Engineer: This site mixes hydrophobic side chains with lysines, acidic residues and exposed backbone. How does a small helical binder cover the greasy parts while satisfying the polar ones?

Analyst: That is the problem posed by this surface of PdxA, the 4-hydroxythreonine-4-phosphate dehydrogenase from Flavobacteriales. All structures and binding effects here are computed, and none has been tested experimentally.

Engineer: The target sequence is MAKIKVGISIGDLNGIGMEVIIKTFLDNRVMELCTPIIFGGAKTSSYHRQALEIKDFSFNIINKIKDINIKRANLLNCWNEEVEIKFGEPSETAGKYAFKSLEKVTDALKNKEVNVLVTAPISKANIQKNQSAFIGHTEYLGQQFDGDPLMIMLSDAMRIAFVTGHIPLSEVANSLSEKKILSKIEQLSKTLIQDFGISKPKIAVIGLNPHAGEDGMLGTEEKEIILPAIKKAKQKDILAFGPYSADSFFTKENLQNFDGVLAMYHDQGLTPFKTLSFSEGVNYTAGLSIVRTSPVHGTAYDIAGKNCADEKSFRNAVYMACEIYRKREEYKALTSNPLLKLSTK

The starting 90-residue minibinder is MSLEEFEELLEEAIEELRRRYRERGEEEEFEEYEEIAERLLEGPTLEEFFRKVSSFGFRGTDRESVAKLARLAERFLYLKVLRIKRELRR

Predicted complex (target, then binder):
């Protein structure tokens, strides 16, 4: 069985992306689980390694993916020129090469030359200086691949998804509907089954209002849209439960009873997630035809070049991408039916 | 691994799966799968499942292989039930 090829974009050159990449692959045991392919530049990576004073590590430098070594961390040359690096500073140059790395690994993913994508952190502002239409990783990948993306934050403590994204709190209540909530329950259930290999996944749905509306005294959305969405999910054989009060739900005991959690808005779920999972969390972009993970931290300019970045979130993103890929391949194998393909007429 | 060795492993895996459901107090939930589980031991269905999972690597009837196949069998049974329920829904 061929090892999973992990395509890695290096992110912003002036941040901690290359540092956490190098620190992850210093441990040779990682290459027992996957074959990493870093999309960057040999001179760029050498500069980062030297600035970090890391002496016992080298990439296998390649110019074509066919030349990978399955037992080493490979670096594909996406550029040959020496590029100026200014740790901790925004720059147009950092953005230009962050985008080039992302573009090249995305092309490799389209051509099935890598199996999964792990993205190091970027600065949207830096990239936009040369790519004014660029919004972010999720939007870029959504334009390149089929599917409807769903952000899921992952840790040993929980898998949590969100009904609403980055919108003002004043707009959250008005943006909710029974249909939207049901759609997110269905997306999360599908992800837990396909990407995590969970049979009969149990989903906890968090209420919008304090005390889950307290029988309508503190809001009506729980009765009018959330509970009806939960009931419709149950009619579709989805084990969805709630709505639960956000102020009491996020305990170890409660979380152990569920495979996934659906929050109504960003900070409702992300606050307990970061409290319980901070340095070890993974950001997963579910719902696309490809597997993409990322660490939960940003570029961390304030510590760039100081050799103090923690690689745990990036390392976990690599492991999770591989595990999700395996579970998707299992799903495909278990649900394929040669007779159905032959009889689709 | 041969089909005969796989069948022995699968019999152990199904019994392991039944034991886990019983320990969780969920034996009635396993009864939902029981007819489908029995069909996994039939010739055509056994061969189909064997082909689907043959690449997943098994080292005979050791504890790790039994546990792995039990997980795969549970997943396969669940997906079959889900498909059947979807086909019956209007």
């Amino acid at each position: 069985m061929a090892k999973i090829k992990v395509g890695i974009s290096i992110g912003d050159l002036n941040g901690i992306g290359m540092e956490v990449i190098i620190k992850t692959f210093l441990d040779n045991r990682v290459m027992e689980l996957c074959t990493p392919i870093i999309f960057g530049g040999a001179k760029t990576s050498s500069y980062h390694r030297q600035a970090l004073e890391i002496k016992d590590f080298s990439f296998n430098i390649i110019n074509k993916i066919k030349d990978i070594n399955i037992k080493r961390a490979n670096l594909l040359n996406c550029w040959n020129e020496e590029v100026e690096i200014k740790f901790g500073e925004p720059s147009e140059t950092a953005g230009k090469y962050a985008f080039k790395s992302l573009e090249k690994v995305t092309d490799a993913l389209k051509n099935k030359e890598v199996n999964v994508l792990v993205t190091a952190p970027i600065s949207k502002a830096n990239i936009q200086k040369n790519q004014s239409a660029f919004i972010g990783h999720t939007e870029y990948l959504g334009q390149q691949f089929d599917g409807d993306p769903l952000m899921i934050m992952l840790s040993d403590a929980m898998r949590i998804a969100f009904v609403t994204g980055h919108i003002p709190l004043s707009e959250v209540a008005n943006s909710l509907s029974e249909k939207k909530i049901l759609s997110k329950i269905e997306q999360l259930s599908k992800t837990l089954i396909q990407d995590f290999g969970i049979s009969k996944p149990k989903i906890a749905v968090i209420g919008l209002n304090p005390h889950a509306g307290e029988d309508g005294m503190l809001g009506t959305e729980e009765k009018e849209i959330i509970l009806p969405a939960i009931k419709k999910a149950k009619q579709k054989d989805i084990l969805a439960f709630g709505p639960y009060s956000a102020d009491s739900f996020f305990t170890k005991e409660n979380l152990q009873n569920f495979d996934g959690v659906l929050a109504m808005y960003h900070d409702q779920g992300l606050t307990p997630f970061k409290t319980l999972s901070f340095s070890e969390g993974v950001n997963y972009t579910a719902g696309l035809s490809i597997v993409r993970t990322s660490p939960v931290h940003g570029t961390a300019y304030d510590i760039a070049g100081k050799n103090c970045a923690d690689e745990k979130s990036f390392r976990n993103a690599v492991y999770m991408a591989c595990e999700i890929y395996r579970k998707r391949e299992e799903y495909k194998a278990l649900t394929s039916n040669p007779l159905l393909k032959l009889s689709t007429k | 691994m041969s089909l005969e060795e796989f069948e022995e492993l699968l019999e152990e895996a199904i019994e392991e799966l039944r034991r886990r459901y019983r320990e969780r107090g969920e034996e009635e939930e396993f009864e939902e799968y029981e007819e489908i589980a029995e069909r996994l031991l039939e010739g055509p269905t056994l061969e189909e499942f064997f082909r689907k999972v043959s690449s997943f690597g098994f080292r005979g009837t050791d504890r790790e292989s039994v546990a792995k196949l039990a997980r795969l069998a549970e997943r396969f049974l669940y997906l079959k039930v889900l498909r059947i329920k979807r086909e019956l829904r209007r």

The first step is F49Y+K85G. Binder F49, in helix 3, rests against target L334, while K85, in helix 4, only grazes target D237. Would predicted binding get stronger?

Analyst: No, it would weaken sharply, and the model cannot place the binder reliably. A hydroxyl beside L334 may be costly, or glycine may loosen the helix, but this pair cannot tell us which.

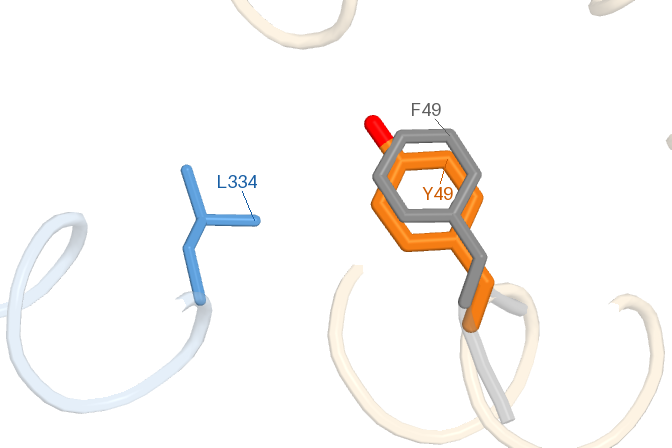
F49Y near target L334, laid onto the earlier design's pose, with the old side chain gray, the new one orange and target residues blue. Here and below, any dashes link polar atoms that lie close in one sampled model; a bond that most other predictions lack is treated as absent in the text.

Engineer: What affinity change is expected from T45F+S55F, both in helix 3? Binder T45 has no consistent target contact, and S55 just brushes target M1.

Analyst: A predicted increase, so this becomes the template. F55 now lies against M1, while F45 still finds no steady partner and binder K52 loses its packing with target A333. The larger hydrophobic surface at 55 may help, though neither mutation is tested alone.

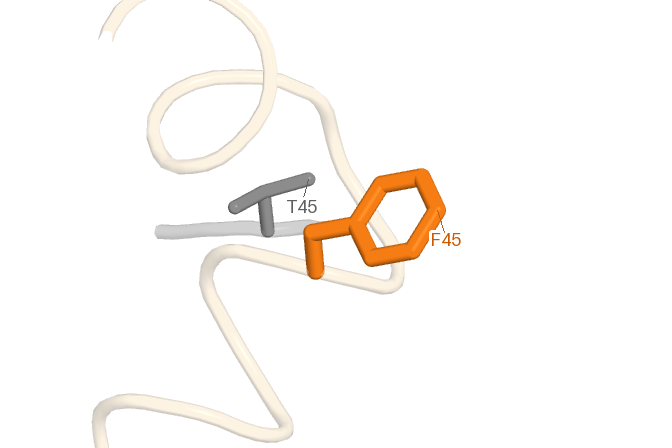
T45F, with no target residue close enough to be drawn.

Engineer: Is E32Y+E48T predicted to bind better than the template? Binder E32, in helix 2, forms a salt bridge with target K200, and E48, in helix 3, skims target P338.

Analyst: No, it is predicted to be a poorer binder. T48 reaches target L339, but Y32 holds nothing steadily. Losing the charge pair with K200 probably costs more than the new contact returns.

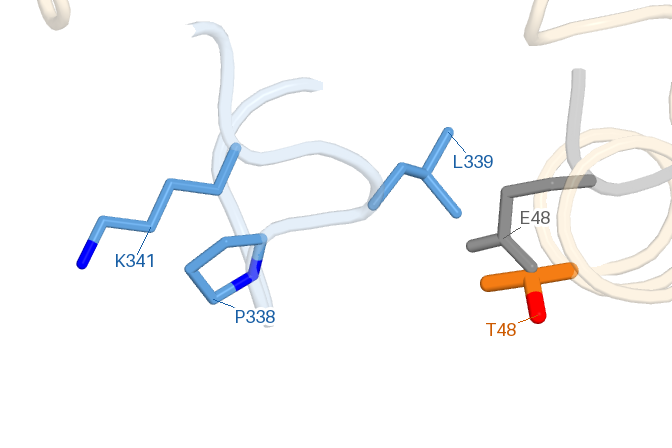
E48T with target P338, L339 and K341.

Engineer: Would I regret ordering R71D+Y78Q, in helix 4? Binder R71 pairs with target E330 but sits near the like charge of K327. Y78 lies across target I193, S199 and K200 and hydrogen-bonds to the K200 backbone.

Analyst: Probably: predicted binding gets much worse, and no dependable pose emerges. Aspartate would put a negative charge near E330, and glutamine lacks tyrosine's broad ring. Either could be responsible.

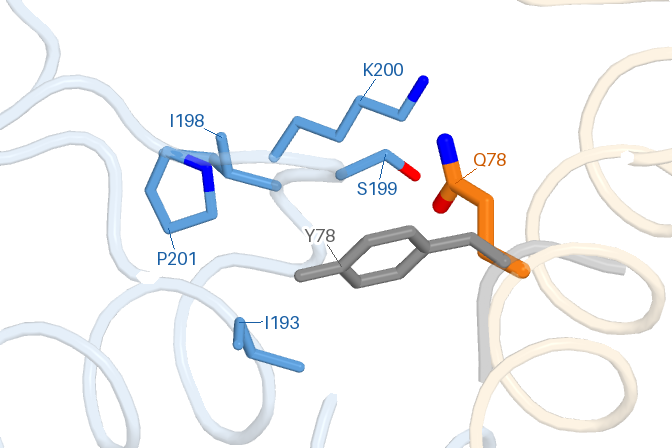
Y78Q laid onto the earlier design's pose, with target I193, S199 and K200 among the residues drawn.

Engineer: Does modelled binding survive E48M+Y78Q? This replaces the same tyrosine, along with the binder glutamate that skims target P338.

Analyst: No, it weakens greatly, again without a trustworthy pose. Y78Q is common to both steps and E48 is peripheral, so the lost tyrosine is the likelier cause.

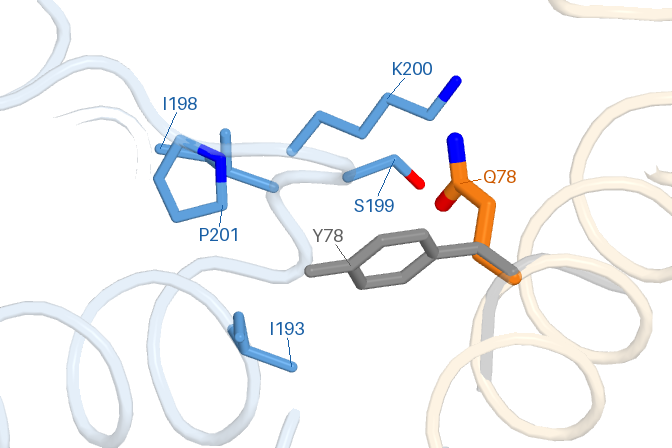
Y78Q on the earlier design's pose, beside target I193 and the I198 to P201 stretch.

Engineer: With F56L+F76Y, would predicted binding strengthen? Binder F56, in helix 3, contacts target M1, E330 and A333, and F76, in helix 4, contacts L334.

Analyst: Yes, it would, and both mutations join T45F+S55F in the template. L56 keeps E330 and A333 but leaves M1, and Y76 stays on L334. Binder K52 regains A333, and R89 gains a hydrogen bond to the target K236 backbone. Some packing goes: binder F55 with M1, R75 with G197, and L79 with L334. The smaller leucine may let the helices settle differently, but the credit belongs to the pair.

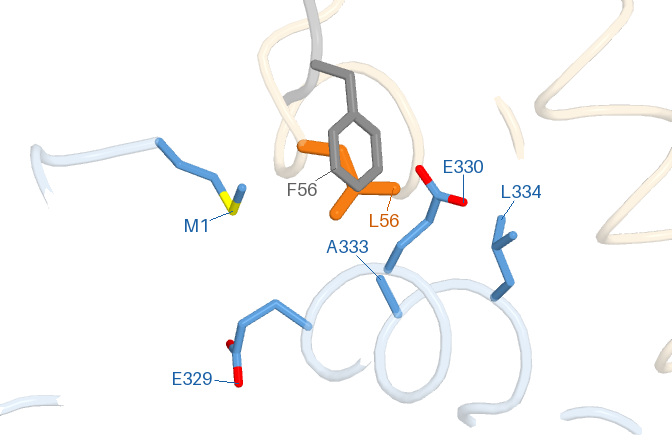
F56L with target M1, E329, E330, A333 and L334.

Engineer: What is the expected affinity change for K52Q+R83F? Binder K52, in helix 3, touches target A333 and hydrogen-bonds to the backbones of A333 and S336. R83, in helix 4, grazes T335.

Analyst: A predicted decrease. F83 settles against T335 and Q52 keeps its A333 contacts, but the S336 bond goes, as does binder R89's bond to K236. Lysine's reach and charge may suit the backbone carbonyls at the end of this target helix better than glutamine does.

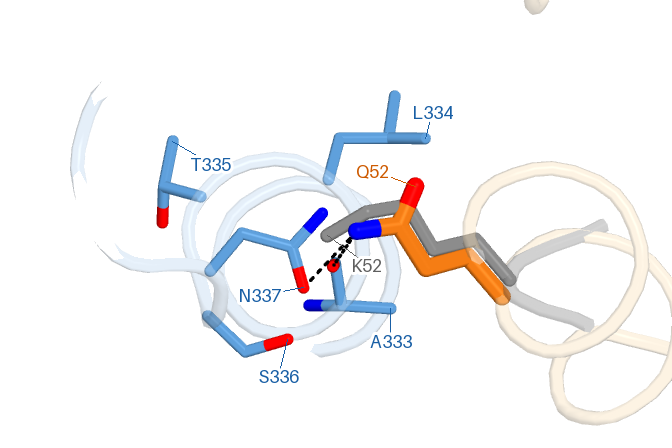
K52Q beside target residues A333 through N337.

Engineer: Does E48A+L79D make a better binder in the predictions? Binder E48 now brushes target S336 and N337, and L79, in helix 4, nestles against Y331 and T335.

Analyst: No, a far poorer one, with no reliable placement. I suspect the aspartate, since burying a charge against that largely nonpolar patch means shedding water with little compensation.

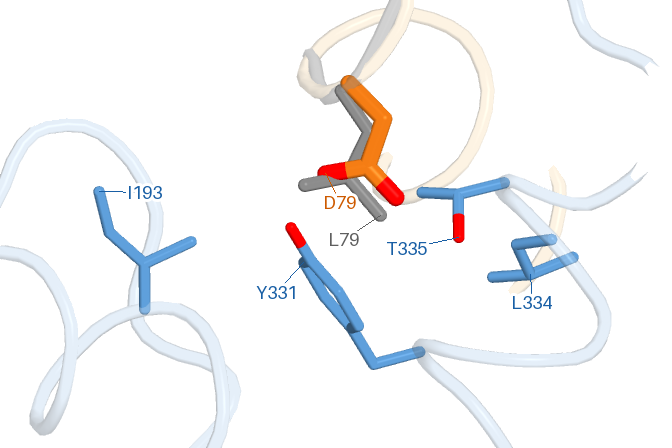
L79D laid onto the earlier design's pose, with target I193, Y331, L334 and T335.

Engineer: Would I regret ordering R71E+R75L? Binder R71 still pairs with target E330 near K327. R75, also in helix 4, bridges to E330, lies along Y331 and L334, and hydrogen-bonds to the backbones of I193, Q194 and K327.

Analyst: Probably, because predicted binding drops steeply. The pose shifts, with E71 hardly reaching K327 and L75 touching S199 and L334. Both salt bridges are gone, binder Y78 and R89 lose their backbone bonds, and L79 leaves T335. Leucine cannot reproduce arginine's polar network, which likely fixes the binder's position, and the charge reversal may add to the damage.

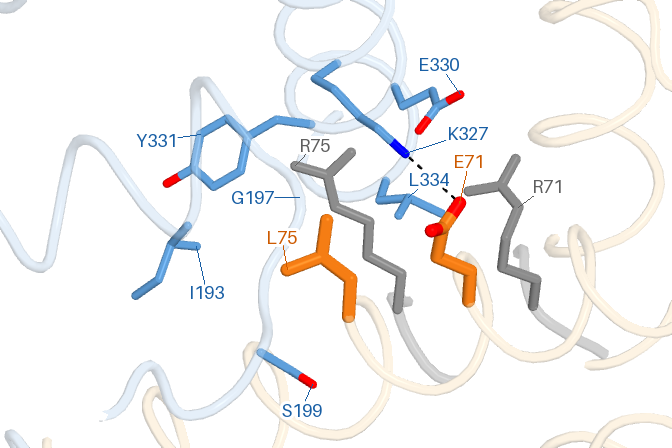
R75L and R71E with target residues including I193, K327, E330, Y331 and L334.

Engineer: Does modelled binding stay intact with L79Y+R83Q? Binder L79 sits against target Y331 and T335, and R83 lightly touches T335.

Analyst: No, it weakens greatly. Y79 adds contacts with I193 and L334, and Q83 has no steady partner. Binder L56 gains L334, but R75 moves toward G197 and the like charge of K327, losing Y331 and its bonds to the Q194 and K327 backbones. The bulky ring seems to displace that arginine, so broader contact need not mean a better fit.

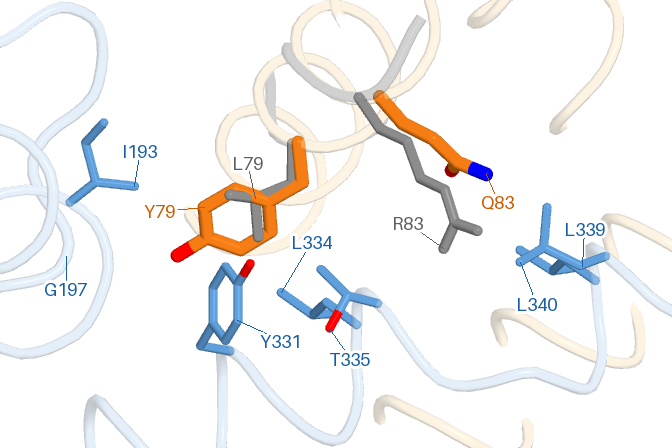
L79Y and R83Q with target residues including I193, Y331, L334 and T335.

Engineer: Would L72K+Y78W strengthen predicted binding? Binder L72, in helix 4, leans on target E330, and Y78 covers I193, S199 and K200, with its bond to the K200 backbone.

Analyst: No, it would weaken it severely, leaving the pose uncertain. Tryptophan is larger and lacks the hydroxyl, so this spot may need tyrosine's particular shape and polarity. Lysine could also disturb the packing at 72, despite the nearby acid.

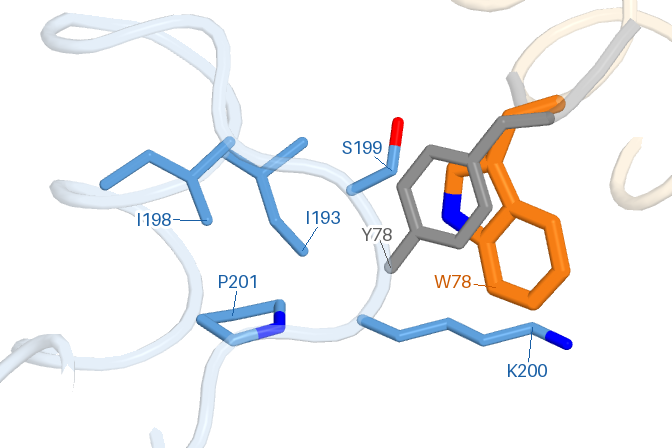
Y78W laid onto the earlier design's pose, with target I193, S199 and K200 among those drawn.

Engineer: What affinity change is expected for F45A+F55H? Binder F45 has no stable target contact, and F55 now only grazes target M1 and A333.

Analyst: A predicted decrease. Neither new residue holds the target steadily, and binder L56 loses E330 and A333. One or both phenylalanines may help position helix 3, which would fit the gain when they were introduced.

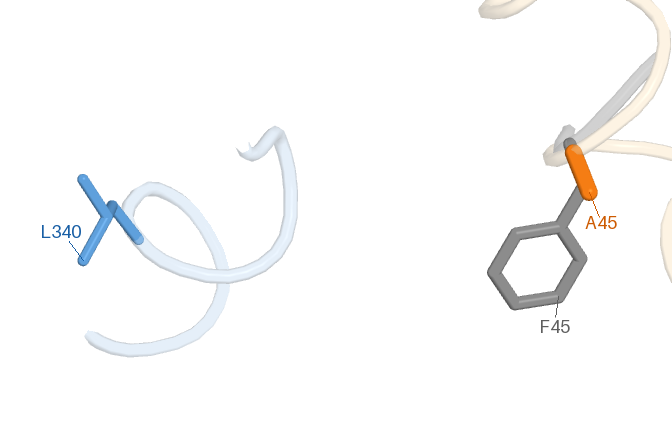
F45A with target L340.

Engineer: Is E48W+R75Y predicted to beat the template? Binder E48 brushes target S336 and N337, while R75 has its backbone bonds, its E330 salt bridge and its contacts with Y331 and L334.

Analyst: No, it is predicted to bind less well. W48 meets L334 and P338. Y75 keeps the I193 bond and touches G197, E330, Y331 and L334, but lacks the salt bridge and the other backbone bonds. Binder F49 gains L334 and K85 pairs with D237, while K52 loses its bond to S336, Y78 to K200 and R89 to K236. Added packing apparently fails to repay the lost polar contacts.

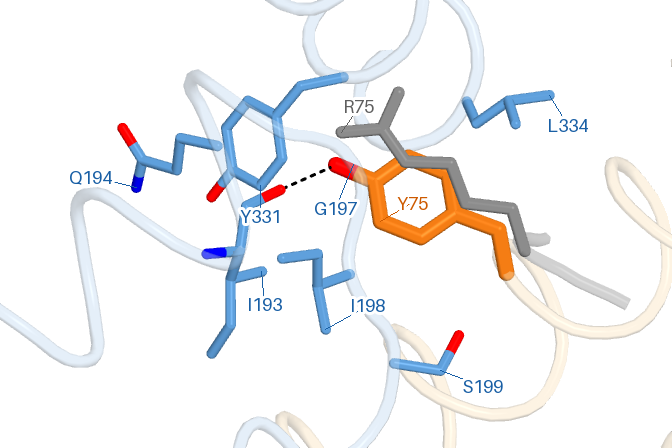
R75Y with target residues including I193, Q194, G197, Y331 and L334.

Engineer: Would I regret ordering Y33L+E87L? Neither binder Y33, in helix 2, nor E87, in helix 4, touches the target consistently.

Analyst: Probably: predicted binding is far worse, and the model finds no convincing pose. The contacts do not explain this, though an effect on the binder's own fold is possible.

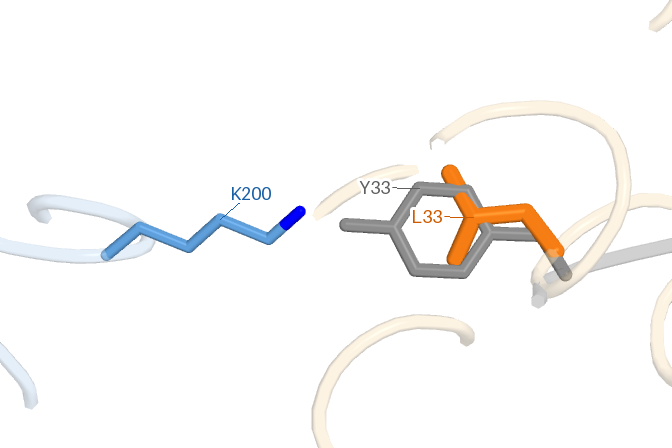
Y33L laid onto the earlier design's pose, near target K200.

Engineer: Which design comes out best overall?

Analyst: The template carrying T45F+S55F+F56L+F76Y, with a confidently modelled interface and far better predicted binding than the start.

Its sequence is MSLEEFEELLEEAIEELRRRYRERGEEEEFEEYEEIAERLLEGPFLEEFFRKVSFLGFRGTDRESVAKLARLAERYLYLKVLRIKRELRR

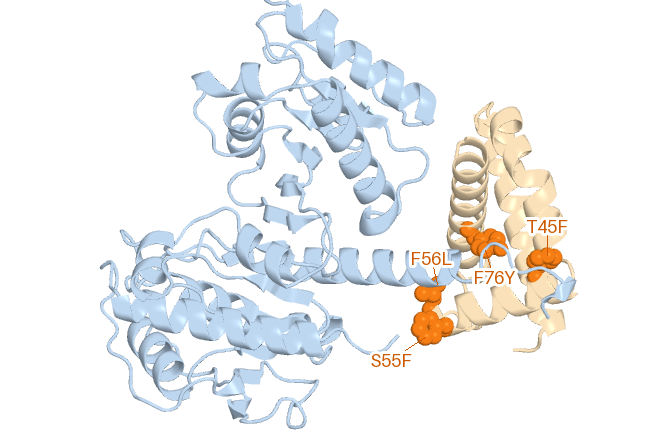
The whole final complex, with the target pale blue, the binder pale orange and the side chains that differ from the start as orange spheres.

Engineer: So what does this target want from a binder?

Analyst: Every step changes two residues, so single-position preferences are inferences. The predictions favor an interface centered on binder helix 4: arginine at 75 for target E330 and the nearby backbone, tyrosine at 78 for I193, S199 and K200, and a compact hydrophobic leucine at 79 for Y331 and T335. Binder L56, L72 and Y76 cover target E330, A333 and L334, with F45 and F55 possibly supporting helix 3.

Around that center, they favor lysine at 52 for the target A333 and S336 backbone, glutamates at 29 and 32 for K200, and arginines at 71 for E330 and at 89 for K236 and D237. They argue against acids at 71 or 79, a bulky ring at 79, replacing R75 or Y78, and trading polar contacts for extra packing. Even residues with no steady target contact cannot be assumed free to change.